# Design review: a minibinder against the TonB C-terminal domain

The target was the C-terminal domain of a Flavobacteriaceae TonB protein.

Target sequence: MKYSVFTILLFFISISLSQDTISVDSQSTYPVYRGCDKDMTNEELKRCSKKKIMNFIKMSFDTGIADVALPLEKSTQFRLDFIINKKGKVEQVNAKANHRAIAIEAIRVTKRLPKFKKPGTENDEAVDTPFSMLMTIYF

Starting binder sequence: MREELLRESVEEYRRFNGAGLVADLRNVTYTLDSETGRESYELNSDDPELKRRFEEFLAEFERRLAQ

All structures and binding outcomes here were computed by a model, and none was measured experimentally.

## 1. D24G

Binder loop residue D24, which had no stable contact with the target, was replaced by glycine. Predicted affinity was essentially unchanged, and the starting sequence remained the working design. G24 made no lasting contact either, suggesting that the carboxylate contributed little.

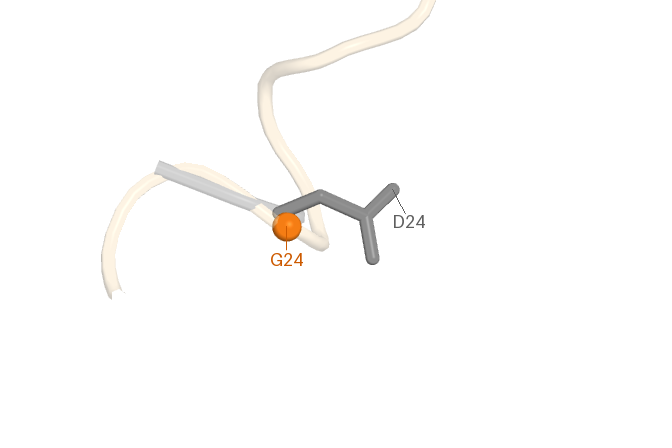
D24G, with the old side chain in gray and the new residue in orange; target residues, blue in other close-ups, are too distant to appear. In every panel, a dashed line is a polar contact in that particular model; a bond that most other predictions lack is treated as absent in the text.

## 2. R26H

In the same loop, R26 formed a salt bridge with target E73 before its mutation to histidine. Predicted affinity held about level, so arginine stayed. H26 only grazed target N98, and the lost salt bridge apparently had little net value.

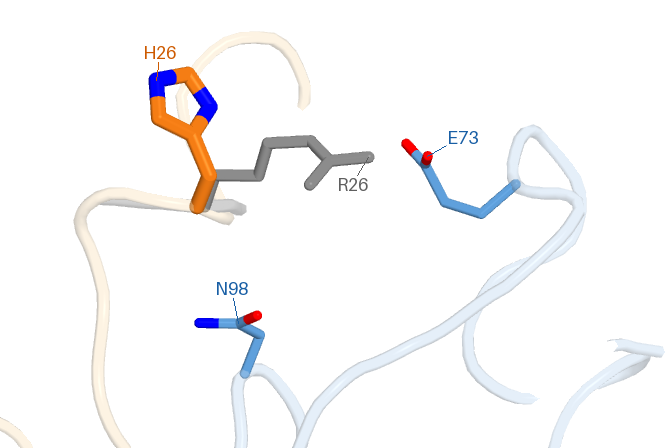
R26H with target E73 and N98.

## 3. V28F and Y30L

This mutant combined V28F and Y30L in the binder's first strand. The V28 backbone had hydrogen-bonded to target N98. Y30 had paired backbones with target A97, rested against H99, R100 and A103, and hydrogen-bonded to R100.

Predicted affinity decreased sharply, and both mutations were dropped. Neither new residue could be placed reliably, and their effects could not be separated.

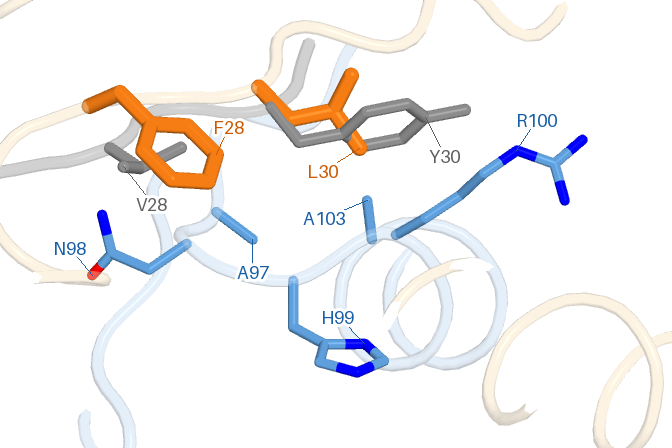
V28F and Y30L with target A97, N98, H99, R100 and A103.

## 4. Y30D

Here Y30 alone changed, its ring beside target H99, R100 and A103 giving way to aspartate. The result was a large decrease in predicted affinity. The position of D30 was uncertain, but a short, charged side chain probably could not replace the ring's broad packing. Both mutants lacking this tyrosine fared badly, and it was retained.

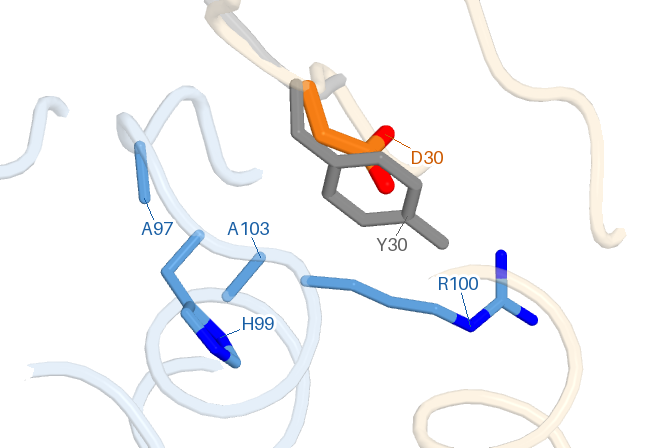
Y30D with target A97, H99, R100 and A103.

## 5. L6A

L6, in the binder's first helix, lay against target I65 and V68 and was shortened to alanine. Predicted affinity decreased. A6 still reached V68 but lost I65, suggesting that this hydrophobic patch needed the longer side chain.

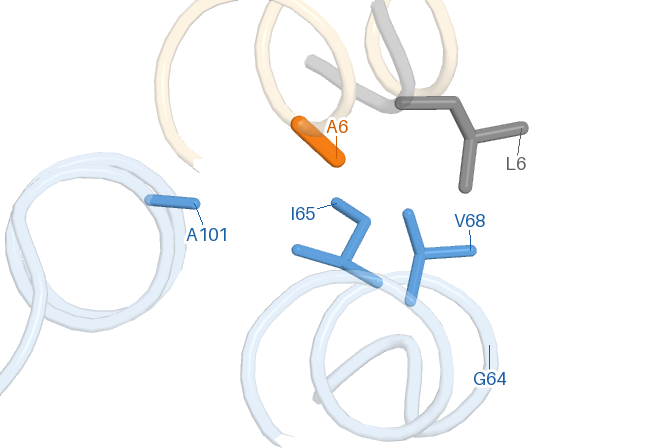
L6A with target G64, I65, V68 and A101.

## 6. F16A

Further along that helix, alanine replaced F16, which had only brushed target N98. This mutation also decreased predicted affinity, and A16 could not be located with confidence. So faint an original contact did not explain the loss, though the ring may have supported the binder's own fold.

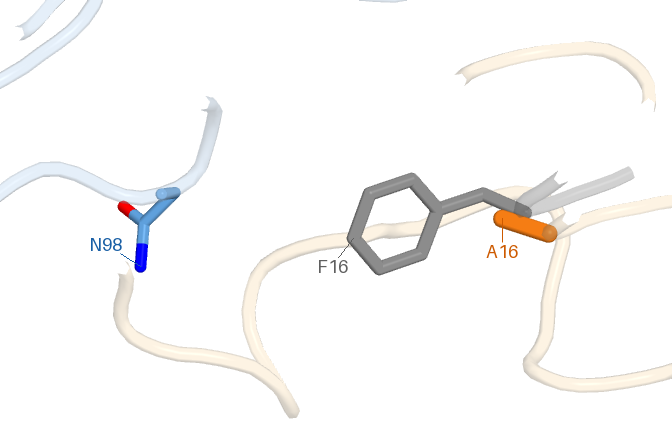
F16A with target N98.

## 7. L25N

Binder loop residue L25, whose backbone hydrogen-bonded to target N98, became asparagine. Predicted affinity decreased, leaving the working design unchanged. N25 kept the bond and leaned against target L70 and N98, but binder T29 lost contact with target K96. The polar replacement may have unsettled the neighboring strand.

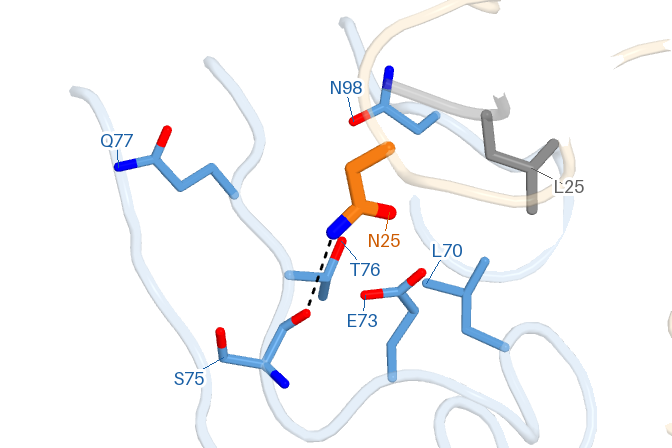
L25N with nearby target residues, including L70, E73 and N98.

## 8. A23S

Serine replaced A23, a binder loop residue with no persistent target contact. Predicted affinity increased greatly, and this mutant became the working design. S23 did not engage the target either, so contacts did not explain the gain. Its hydroxyl might have stabilized a loop shape suited to binding.

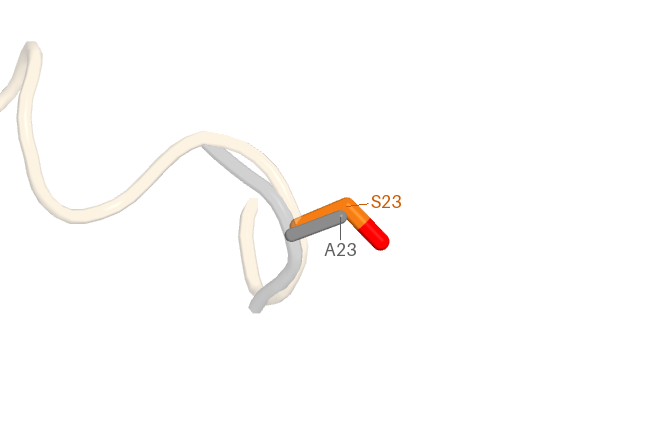
A23S, with no target residue near enough to draw.

## 9. S34A

S34, in the loop after the binder's first strand, was changed to alanine. It had touched target V93 and I107 and hydrogen-bonded to the V93 backbone through both its own backbone and its hydroxyl. Predicted affinity decreased, and serine stayed. A34 preserved everything except the hydroxyl's bond, making that loss the likely cause.

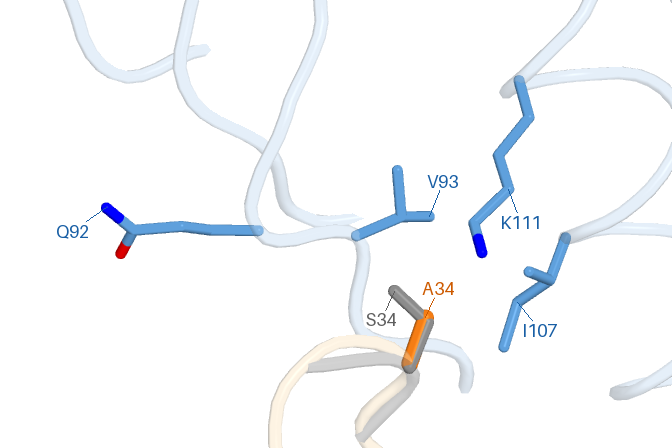
S34A with target Q92, V93, I107 and K111.

## 10. L5M

L5 in the binder's first helix sat among target I65, A101 and I104 and was exchanged for methionine. A steep decrease in predicted affinity followed, so leucine was kept. M5 held I65 and I104 but no longer met A101. Branched leucine probably filled this hydrophobic site better than flexible methionine, although the contact change was small for such a loss.

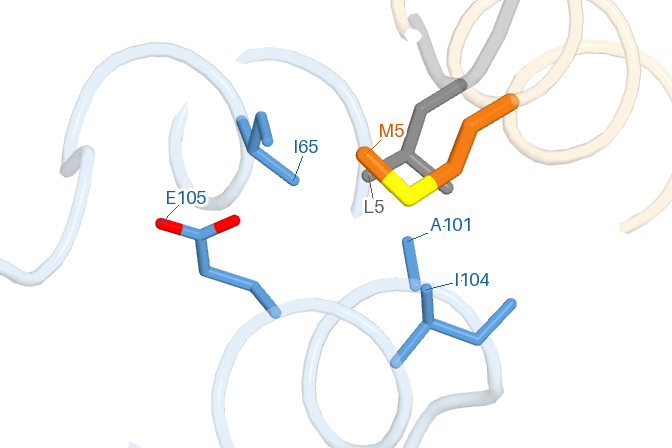
L5M with target I65, A101, I104 and E105.

## 11. L32F

Phenylalanine replaced L32, a residue of the binder's first strand that paired backbones with target A95 and contacted I104 and I107. Predicted affinity increased, and L32F joined A23S in the working design.

F32 kept the A95 pairing and the I107 contact but left I104. Elsewhere, binder L5 reached target E105, and binder S9 hydrogen-bonded to the backbones of target I65 and A69. Binder S34 lost its bonds to target V93 and its contact with I107. The larger ring may have reseated the binder, favoring the helix at some cost to the loop.

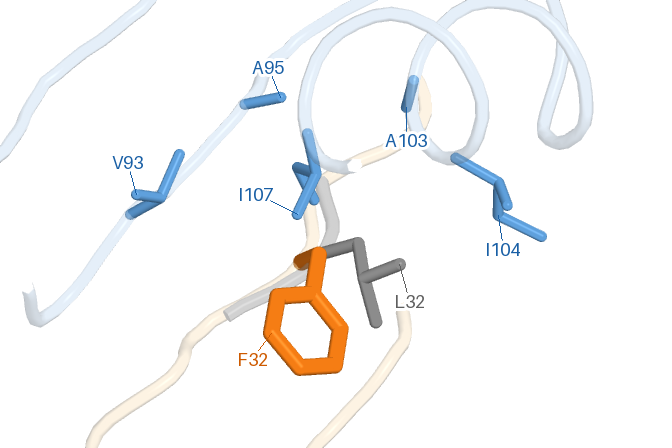
L32F with target V93, A95, A103, I104 and I107.

## 12. F32Y

The new F32, paired with target A95 and lying against I107, was changed to tyrosine. Predicted affinity showed no clear change, and phenylalanine remained. Y32 made the same contacts, so the added hydroxyl seemed tolerated without being useful.

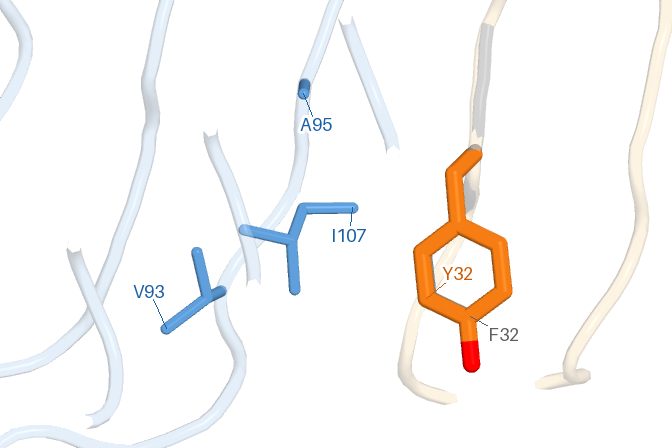
F32Y with target V93, A95 and I107.

## 13. T29E and S34A

This mutant paired T29E in the binder's first strand with S34A in the following loop. T29 had rested against target K96. S34 by now touched target Q92 and hydrogen-bonded to N94 through both backbone and side chain. Predicted affinity increased, and both mutations entered the working design.

E29 added a salt bridge to its contact with target K96, and binder T31 gained a hydrogen bond to the same lysine. A34 touched target Q92 and V93 and kept the backbone bond to N94, while binder S9 lost its bonds to target I65 and A69.

Charge pairing with K96 plausibly helped, but neither mutation was tested alone in this background. Alanine may have been more acceptable than in mutant 9 because the serine's bond to V93 had already gone.

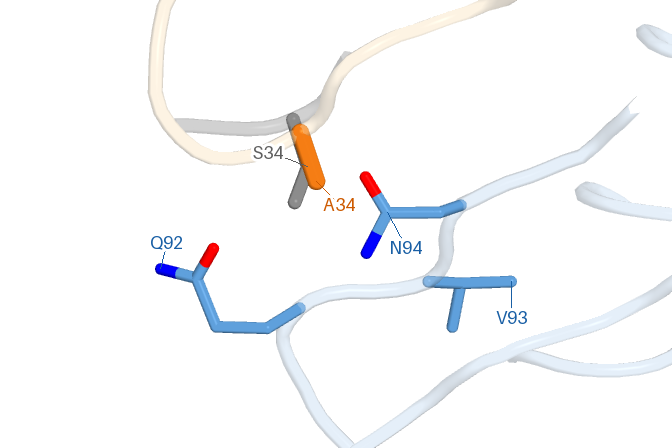
S34A with target Q92, V93 and N94.

## 14. R26I

Binder R26, now making only glancing contact with target N98, was mutated to isoleucine. Predicted affinity decreased, and the mutation was discarded. I26 skimmed N98 in the same way, so contacts offered no explanation. Since histidine had been tolerated earlier, a hydrophobic, β-branched residue may simply have suited this loop poorly.

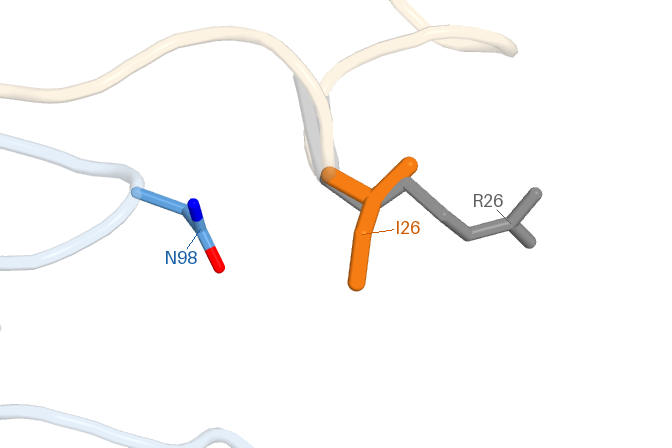
R26I with target N98.

## 15. Y41M

Y41, on the binder's second strand, hydrogen-bonded to the backbone of target R100 and was replaced by methionine. Predicted affinity decreased substantially, and tyrosine stayed.

M41 had no consistent target contact. Binder L5 lost target E105, and binder S9 and L25 lost their backbone bonds to target H99 and N98, respectively. New contacts, from binder L25 to target L70 and from binder Y30 to target H99 and R100, evidently did not compensate. Y41 probably helped set the orientation of the whole interface.

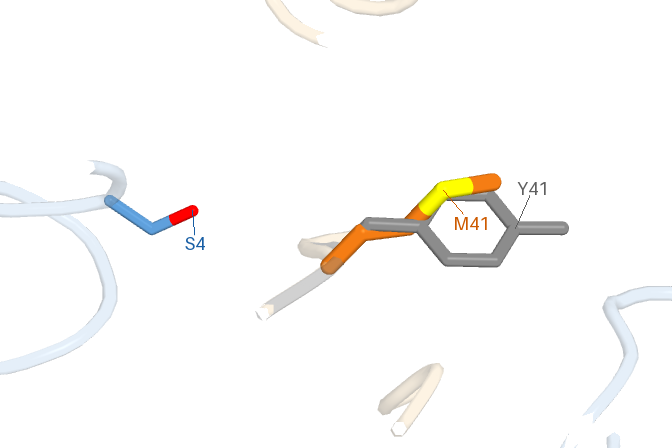
Y41M with target S4, the old binder superimposed on the new pose.

## 16. E29D

Binder E29, salt-bridged to target K96, was shortened to aspartate. Predicted affinity decreased, so glutamate was retained. D29 still touched K96 but traded the salt bridge for a hydrogen bond to target N98. Binder T31 also lost its hold on K96, while binder S9 regained its bond to target A69. Negative charge alone appeared insufficient without glutamate's reach.

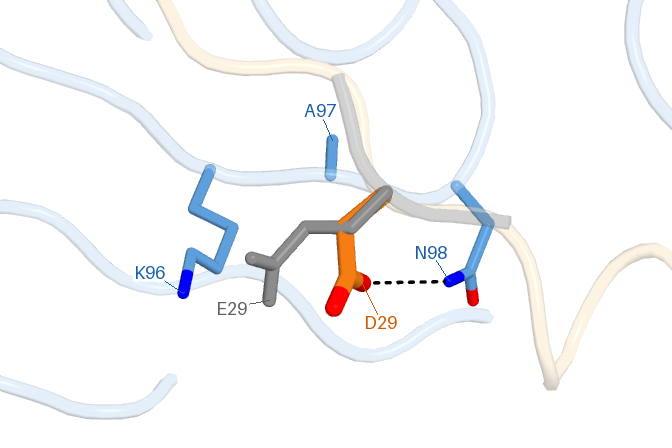
E29D with target K96, A97 and N98.

## Final design

The best design was mutant 13, carrying A23S, T29E, L32F and S34A. Its predicted affinity was far above that of the start, and its interface was modelled with confidence.

Final binder sequence: MREELLRESVEEYRRFNGAGLVSDLRNVEYTFDAETGRESYELNSDDPELKRRFEEFLAEFERRLAQ

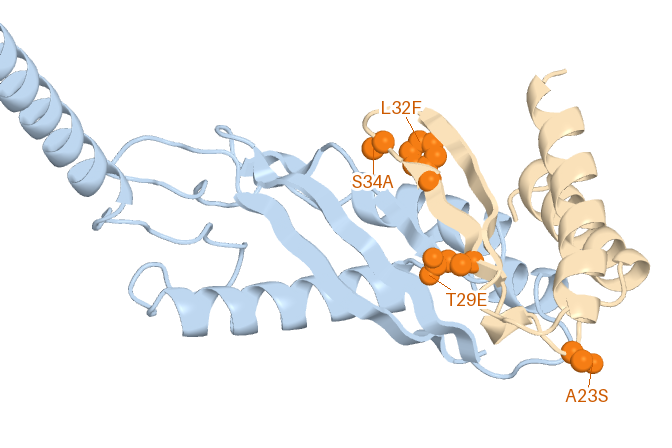
The final complex, with the target pale blue, the binder pale orange and side chains that differ from the start as orange spheres.

## What this target wants from a binder

The predictions favored a binder strand pairing with target A95 and A97. On it, they preferred tyrosine at 30 against target R100 and A103, phenylalanine or tyrosine at 32 against I107, and glutamate over aspartate at 29 beside K96. On the helix, they favored leucines at 5 and 6 over the hydrophobic surface around target I65. Binder Y41 bonded to the backbone of target R100, whose charge was met by binder E8 and E39, both untested.

Away from the main contacts, the predictions favored serine at binder position 23 and keeping F16 and L25. They disfavored removing the tyrosines at 30 and 41, methionine at 5, alanine at 6 or 16, and isoleucine at 26. At 34, serine was preferred while its hydroxyl reached target V93, so that choice should be rechecked whenever the pose shifts.